# Designing a nanobody against MntR

The target is the manganese transport regulator MntR from Eubacteriales.

Target sequence: MKIYALGADYLEAVLVLQKKKGMVRSVDLARHMGFSKPSISHAVGVLKNGGFLTVDEDGYLHLTEDEREVAEKIYEKYIESQG

Starting nanobody (both chains are numbered sequentially as shown): QVQLQESGGGSVQAGGSLTLSCAASGYTSSIHAMGWFRQAPGKENEGVAAITIRSGRTTYADSVKGRFTISRDNAKDTVYLRMNSLKPEDTAIYYCASYVIDLDTLLLYIYWGQGTQVTVSS

The two are predicted to dock like this:
């Protein structure tokens, strides 16, 4: 059995950027998180493959409805830890 | 922990069909999505298909769309990948995967099984 772990903060970052800018591309995510383009591309690919987000024809990232609820829970936990 | 057991792999002629299955056990209530990755010799892992547990929404790689169907048995923690119109380029080790989001650690875990070989002859 193999295990891979990815910070769930990628989902929260997409949610935050969507609230702030409305439309989010991978470059926006890279700039927001301070990560390289290859790292963001890998993470987006993992999240897309798992059904956590979609990438439309124009390259914009969209959280799926179920994953929006999860991203909001992560955001709430993040805010509580900042408290 | 989540344990995954794949089955259903084998050899088939191009144009043929196979159905893979994956049974999950352990703390399966924490699984958010299940799906399949594949790795062909000399290539990187490729996501193939996934299904979300709560809503049943499916996602497919462009290379398999229209040929592969992922489904879940609601009475069992089991997902299936029905592969039709198989091509030699579908030859790979297919890994079942489960996506687990842990709100205490704020990590997304992906657990893979041992893999099952699919070989498509021309």
């Amino acid at each position: 059995m193999k295990i891979y772990a990815l910070g769930a903060d990628y989902l929260e970052a997409v949610l935050v950027l969507q609230k702030k800018k409305g439309m989010v591309r991978s470059v926006d995510l890279a700039r927001h998180m301070g990560f390289s383009k290859p790292s963001i591309s890998h993470a987006v690919g993992v999240l897309k493959n798992g059904g956590f987000l979609t990438v439309d024809e124009d390259g914009y990232l969209h959280l799926t409805e179920d994953e929006r609820e999860v991203a909001e829970k992560i955001y709430e936990k993040y805010i509580e830890s900042q408290g | 922990q989540v344990q995954l057991q794949e089955s259903g792999g084998g050899s088939v002629q191009a144009g043929g069909s196979l159905t893979l299955s994956c049974a999950a056990s352990g703390y399966t209530s924490s699984i958010h999505a299940m799906g399949w990755f594949r790795q062909a010799p000399g290539k990187e892992n490729e996501g193939v298909a996934a299904i979300t547990i709560r809503s049943g929404r499916t996602t497919y790689a462009d290379s398999v769309k229209g040929r592969f169907t992922i489904s879940r048995d609601n009475a069992k923690d089991t997902v299936y990948l029905r592969m039709n119109s198989l091509k030699p380029e579908d030859t790979a080790i297919y890994y079942c995967a489960s996506y687990v989001i842990d709100l205490d650690t704020l990590l997304l875990y992906i657990y893979w099984g041992q893999g099952t070989q699919v070989t498509v002859s021309s």

All structures and binding outcomes here are computed predictions, not laboratory measurements.

## Round 1: Leu106 to Arg

How does changing the nanobody's Leu106 to Arg affect affinity?

Result: It probably raises predicted affinity, and this becomes the best design so far.

This CDR3 position keeps its backbone hydrogen bond to target Ala8, while its side chain shifts from target Lys77 to Tyr78. Nanobody Leu103 gains contact with target Ile74 and Lys77, though nanobody Ser55 loses a backbone bond to target Asp66. A long, flexible side chain with a polar tip may suit this helix.

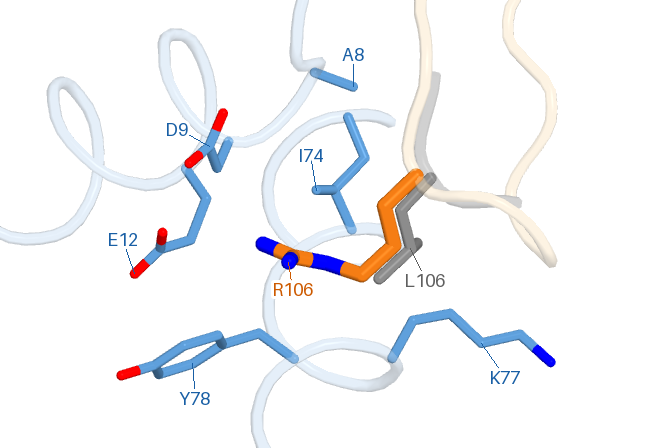
Leu106 to Arg, with the old side chain gray, the new one orange, and target residues including Ala8, Lys77 and Tyr78 blue. Dashes in these pictures mark polar contacts in a single prediction; the text counts only contacts that most of the models share.

## Round 2: Leu103 to Pro

Consider Leu103 to Pro in CDR3. Does it raise, lower or preserve binding?

Result: It lowers predicted binding.

Leucine rests against target Lys73, Ile74 and Lys77. With proline, the complex cannot be modelled reliably, so any explanation is tentative. Proline may shorten the reach or distort the loop.

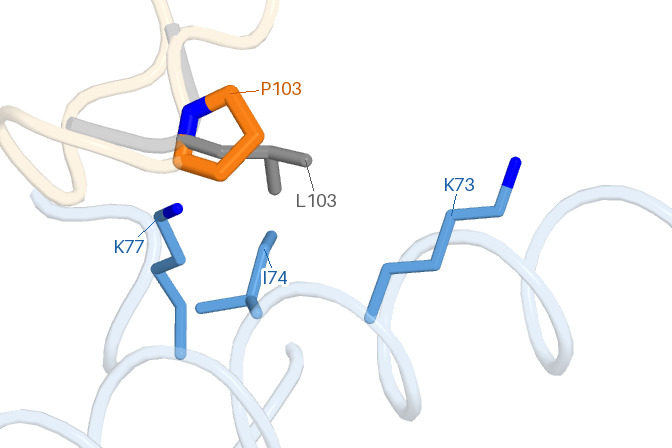
Leu103 to Pro beside target Lys73, Ile74 and Lys77.

## Round 3: His32 to Tyr

Does the CDR1 variant His32 to Tyr gain or lose affinity against the best design so far?

Result: It loses predicted affinity.

Both side chains touch target Phe52 and hydrogen-bond to target Glu67, and tyrosine also reaches target Val70. These contacts do not explain the loss.

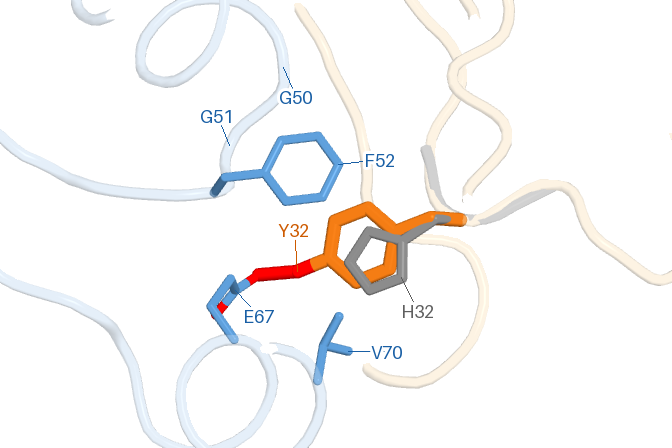
His32 to Tyr beside target Phe52, Glu67 and Val70.

## Round 4: Arg106 to Tyr

Does Arg106 to Tyr make the nanobody a better binder?

Result: No, it is predicted to be a worse one.

The backbone bond to target Ala8 survives, but the side chain trades target Tyr78 for Ile74 and Lys77. A rigid ring may adapt less well here than arginine.

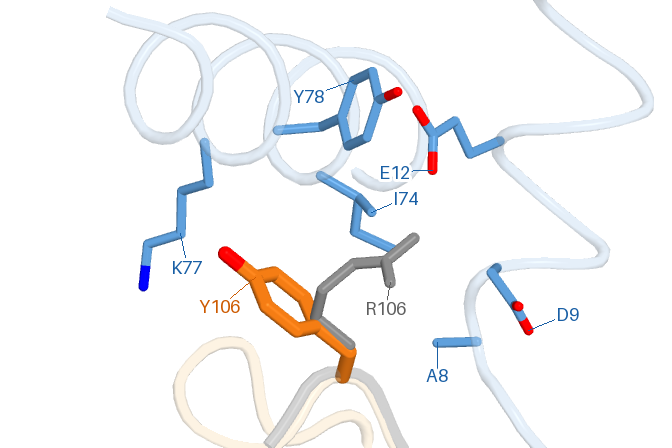
Arg106 to Tyr beside target Ala8, Ile74, Lys77 and Tyr78.

## Round 5: Leu103 to Tyr and Leu108 to Ile

How do Leu103 to Tyr and Leu108 to Ile, both in CDR3, change affinity?

Result: They raise predicted affinity, and both are carried forward.

Tyr103 adds target Val70 to leucine's contacts along the helix. Ile108 keeps the backbone bond to target Leu6 and the contact with target Phe52, while its other packing moves from Leu6 to target Ala8 and Leu11. Either could improve the hydrophobic fit, so neither gets sole credit.

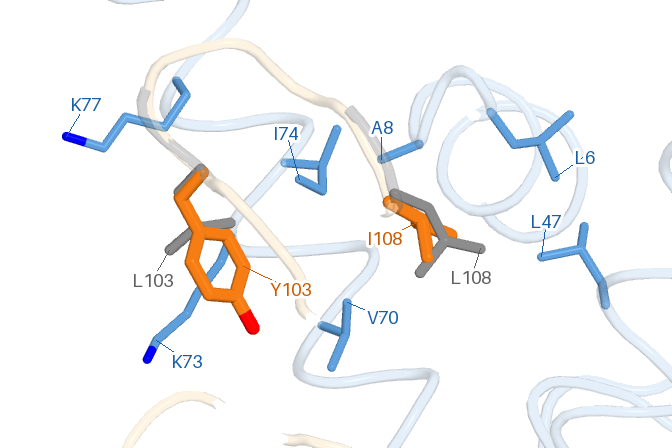
Leu103 to Tyr and Leu108 to Ile near target Leu6, Ala8, Val70 and Ile74.

## Round 6: Ile101 to Phe

Consider Ile101 to Phe in CDR3. Does binding rise, fall or hold?

Result: Predicted binding falls sharply.

Isoleucine touches target Phe52 and Val70. Phenylalanine keeps Val70 and reaches target Ala8 and Ile74, but leaves Phe52. The ring may be too bulky for isoleucine's place, and a new salt bridge from nanobody Arg106 to target Asp9 does not compensate.

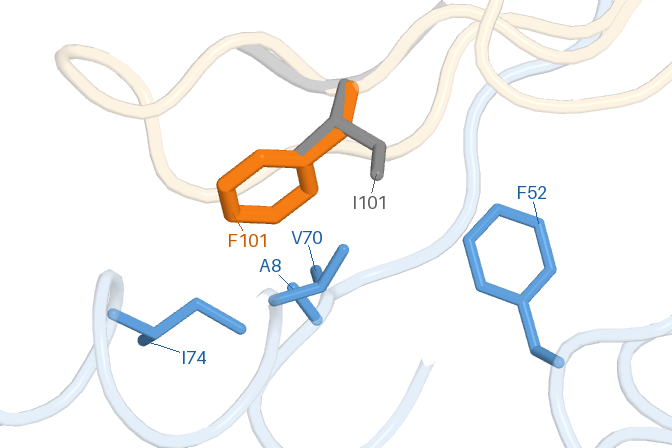
Ile101 to Phe beside target Ala8, Phe52, Val70 and Ile74.

## Round 7: Ile108 to Phe

Does the Ile108 to Phe variant gain or lose affinity?

Result: It loses much of its predicted affinity.

Isoleucine nestles against target Ala8, Leu11 and Phe52. The phenylalanine variant has no dependable placement, perhaps because this space accepts leucine or isoleucine but not a ring.

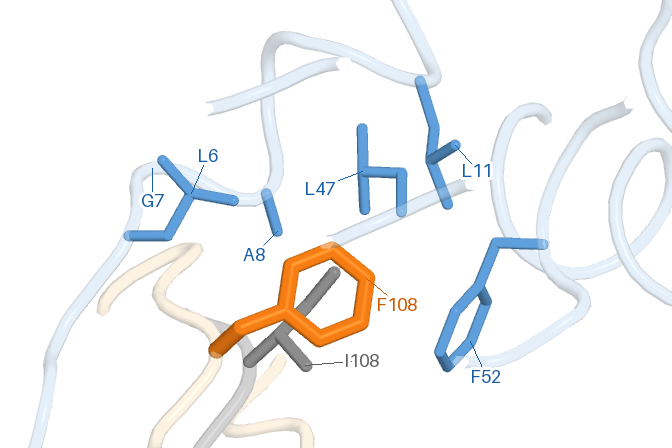
Ile108 to Phe beside target Leu6, Ala8, Leu11 and Phe52.

## Round 8: Tyr99 to Val

Does Tyr99 to Val in CDR3 make a better binder?

Result: No, the prediction is far worse.

Tyrosine lies against target Gly50 and Phe52, and with valine the binding arrangement becomes uncertain. Glycine leaves room for a flat ring to approach, and valine is probably too short to cover that surface.

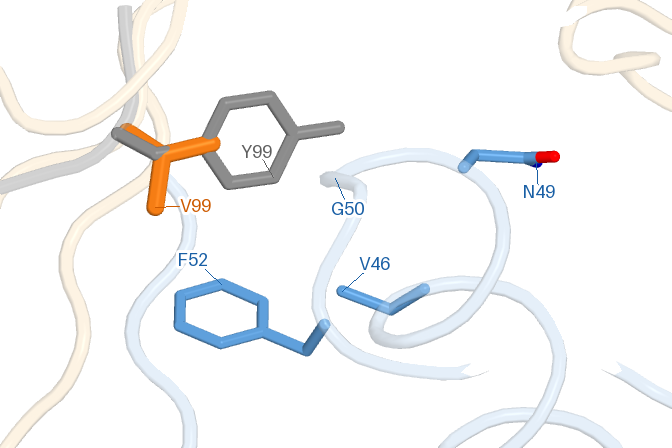
Tyr99 to Val beside target Gly50 and Phe52.

## Round 9: Arg57 to Gln and Tyr99 to Leu

How do Arg57 to Gln in CDR2 and Tyr99 to Leu change affinity?

Result: They greatly lower predicted affinity.

Arg57 hydrogen-bonds to target Thr64 and the backbone of target Gly51, and forms a salt bridge with target Glu67. The pair removes both that charge and the ring at nanobody position 99. No trustworthy complex emerges, and their effects cannot be separated.

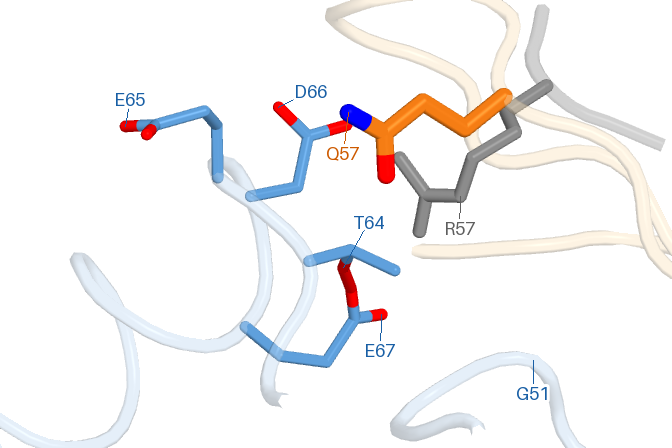
Arg57 to Gln beside target Gly51, Thr64 and Glu67.

## Round 10: Arg106 to Trp

Consider Arg106 to Trp. Does it raise, lower or preserve binding?

Result: It lowers predicted binding substantially.

Like arginine in the best design so far, tryptophan touches target Lys77 and Tyr78 and keeps the backbone bond to target Ala8. The contacts leave the drop unexplained, though lost charge or flexibility may matter.

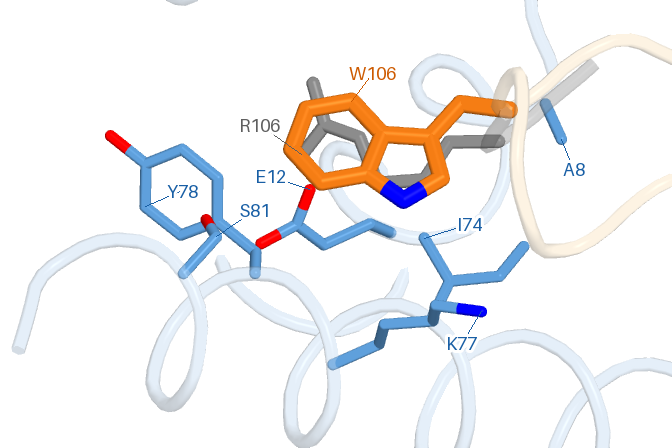
Arg106 to Trp beside target Ala8, Lys77 and Tyr78.

## Round 11: Asp104 to Phe

Does the CDR3 variant Asp104 to Phe gain or lose affinity?

Result: It is expected to lose affinity.

Aspartate forms a salt bridge with target Lys77, whereas phenylalanine finds no lasting partner. Losing the charge pair is the likely cost.

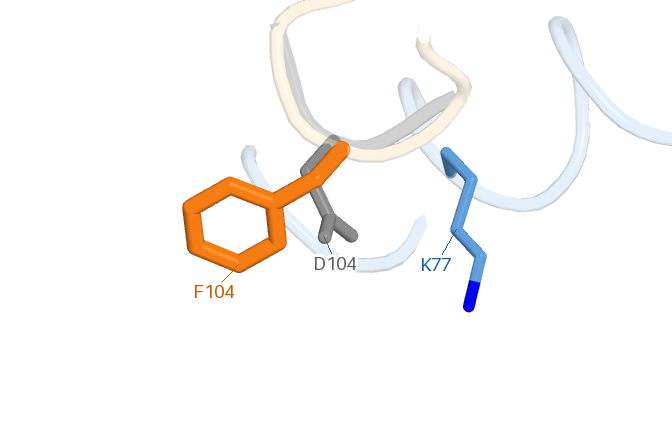
Asp104 to Phe beside target Lys77.

## Round 12: Thr52 to Gln

Does Thr52 to Gln in CDR2 make a better binder?

Result: Yes, it is predicted to be far better, and becomes the best design so far.

Threonine only grazes target Gly51 and Glu67. Glutamine settles against Gly51 and hydrogen-bonds to Glu67, so its longer reach probably bridges a gap. Nanobody Tyr109 and Ile110 also gain contact with target Ile3 and Val46, respectively, while nanobody Phe37 leaves target Asn49.

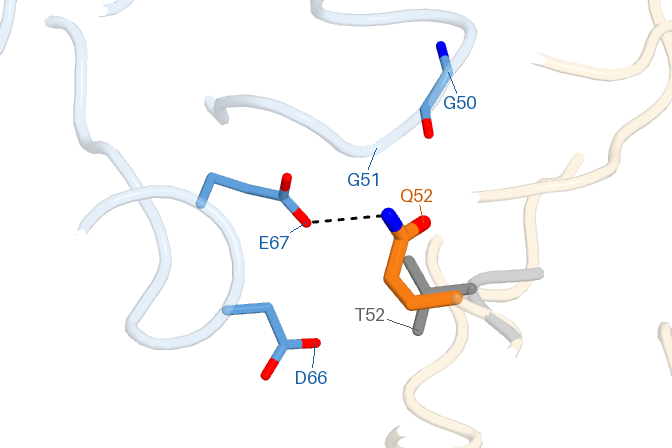
Thr52 to Gln beside target Gly51 and Glu67.

## Round 13: Tyr103 to Arg and Leu107 to Pro

How do Tyr103 to Arg and Leu107 to Pro, both in CDR3, change affinity?

Result: They lower predicted affinity steeply.

Arg103 gives up tyrosine's packing along the helix and only brushes target Lys77, whose like charge may repel it. Position 107 makes glancing contact with the target before and after, but proline could strain the loop. Nanobody Ile101 and Ile108 also lose contacts. Either substitution could be responsible.

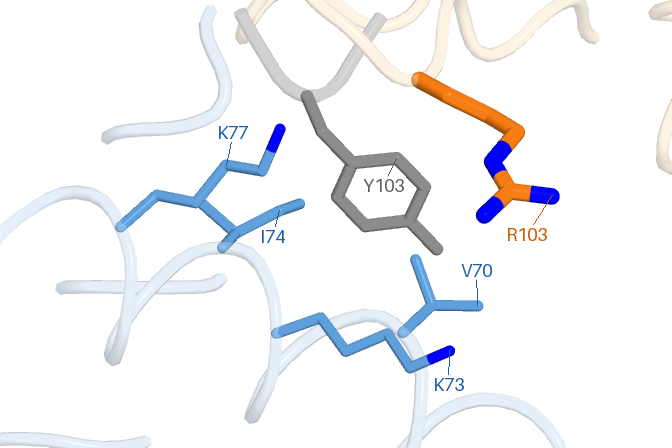
Tyr103 to Arg beside target Val70, Lys73, Ile74 and Lys77.

## Round 14: Ile110 to Asn

Consider Ile110 to Asn in CDR3. Does binding rise, fall or hold?

Result: Modelled binding falls a long way.

The backbone bond to target Tyr4 remains, but side-chain contact with Tyr4 and target Val46 disappears. Polar asparagine seems a poor match for this hydrophobic patch.

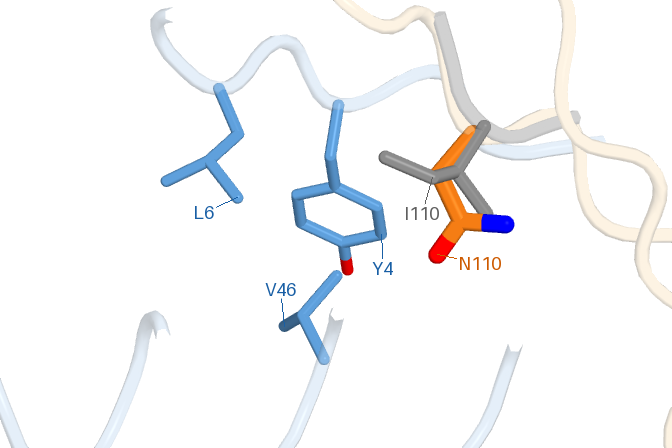
Ile110 to Asn beside target Tyr4, Leu6 and Val46.

## Round 15: Tyr99 to Thr and Tyr111 to Phe

Does combining Tyr99 to Thr with Tyr111 to Phe gain or lose affinity?

Result: The predicted loss is large.

Tyr99 covers target Gly50 and Phe52, while Tyr111 in CDR3 touches target Met1 and Ile3. The variant cannot be placed with confidence. Its resemblance to the valine variant casts suspicion on Thr99, but Phe111 is never tested alone.

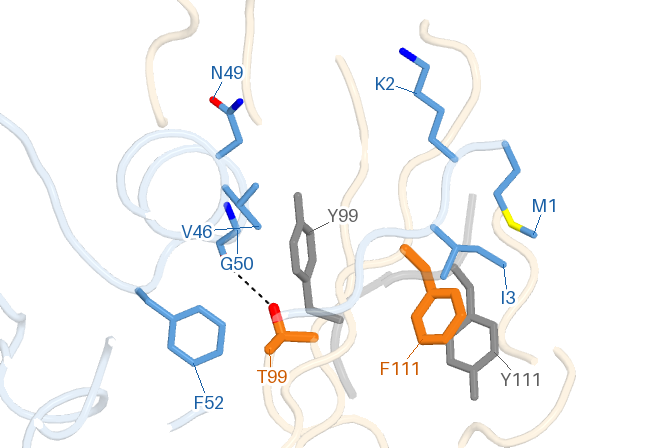
Tyr99 to Thr and Tyr111 to Phe near target Met1, Ile3, Gly50 and Phe52.

## Round 16: Tyr99 to Trp

Does Tyr99 to Trp make a better binder?

Result: No, a worse one in the prediction.

Tryptophan keeps target Gly50 and Phe52, adds target Asn49, and hydrogen-bonds to the backbone of target Val46. The extra contacts do not account for a loss. A ring seems to preserve the arrangement, but this one may be oversized.

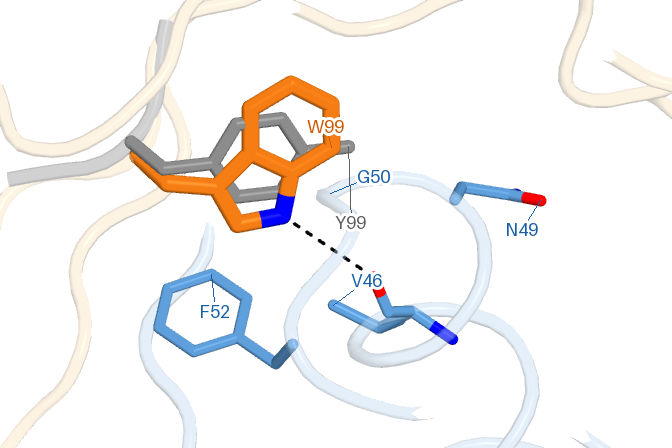
Tyr99 to Trp beside target Val46, Asn49, Gly50 and Phe52.

## Round 17: Tyr103 to Ile

How does Tyr103 to Ile change affinity?

Result: It lowers predicted affinity.

Isoleucine retains target Lys73, Ile74 and Lys77 but misses target Val70. Tyrosine's wider coverage of the helix therefore seems useful, even though nanobody Arg106 now gains a hydrogen bond to the Ile74 backbone.

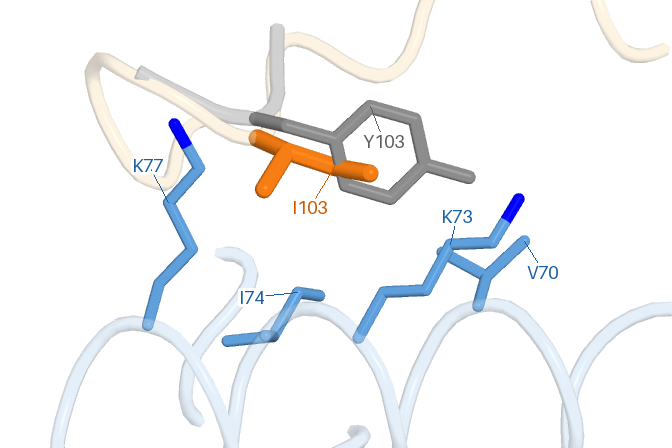
Tyr103 to Ile beside target Val70, Lys73, Ile74 and Lys77.

## Round 18: Arg106 to Gly

Consider Arg106 to Gly. Does it raise, lower or preserve binding?

Result: It lowers computed binding by a wide margin.

Arginine now lies against target Ile74, Lys77 and Tyr78, while glycine keeps only the backbone bond to target Ala8. Nanobody Tyr103 and Tyr109 also lose contacts, suggesting that arginine helps steady the loop.

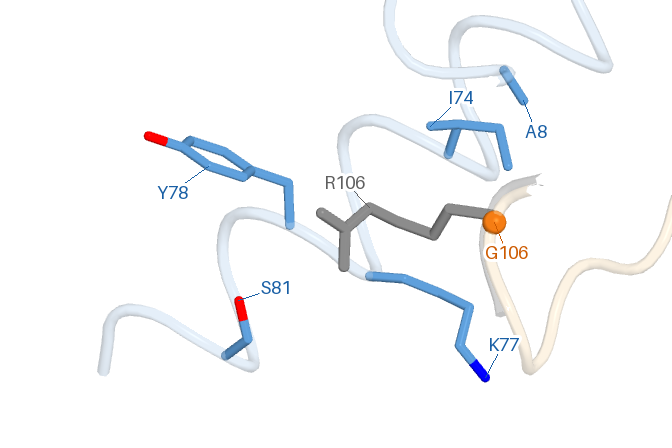
Arg106 to Gly beside target Ala8, Ile74, Lys77 and Tyr78.

## Round 19: Tyr99 to Phe and Arg106 to Ser

Does combining Tyr99 to Phe with Arg106 to Ser gain or lose affinity?

Result: It loses a great deal of predicted affinity.

Phe99 preserves the contacts with target Gly50 and Phe52. Ser106, like glycine, keeps only its backbone bond, and nanobody Gln52, Tyr103 and Tyr109 lose contacts. Serine is the likelier cause, but the missing tyrosine hydroxyl could contribute.

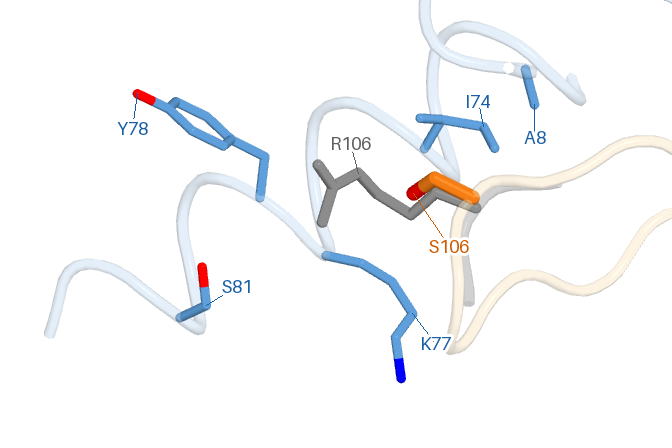
Arg106 to Ser beside target Ala8, Ile74, Lys77 and Tyr78.

## What MntR wants from a binder

The best design overall comes from round 12 and carries Thr52 to Gln, Leu103 to Tyr, Leu106 to Arg and Leu108 to Ile. It is predicted to bind far better than the starting nanobody, with a confidently modelled interface.

Final sequence: QVQLQESGGGSVQAGGSLTLSCAASGYTSSIHAMGWFRQAPGKENEGVAAIQIRSGRTTYADSVKGRFTISRDNAKDTVYLRMNSLKPEDTAIYYCASYVIDYDTRLIYIYWGQGTQVTVSS

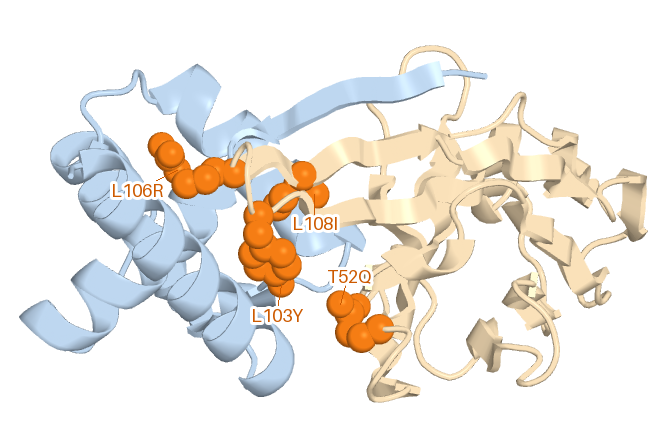
The final complex, with the target pale blue, the nanobody pale orange, and side chains that differ from the start as orange spheres.

The predictions favor a CDR3 that pairs with the target's first strand. The backbones of nanobody residues 106, 108, 110 and framework residue 112 bond to target Ala8, Leu6, Tyr4 and Lys2, respectively. Side chains matter too: the preferred nanobody has isoleucine at 101, 108 and 110, and Tyr99 over target Gly50 and Phe52.

Along the target helix from Val70 to Tyr78, the predictions favor a broad ring in nanobody Tyr103, a negative charge in Asp104, and a long, flexible Arg106. Around target Glu67, they favor the nanobody's hydrogen-bonding His32 and Gln52, with Arg57 supplying a salt bridge, although Arg57 is never changed alone.

In the nanobody, the predictions argue against phenylalanine at 101, 104 or 108, tyrosine at 32, small side chains or tryptophan at 99, proline at 103, rings or very short residues at 106, and asparagine at 110.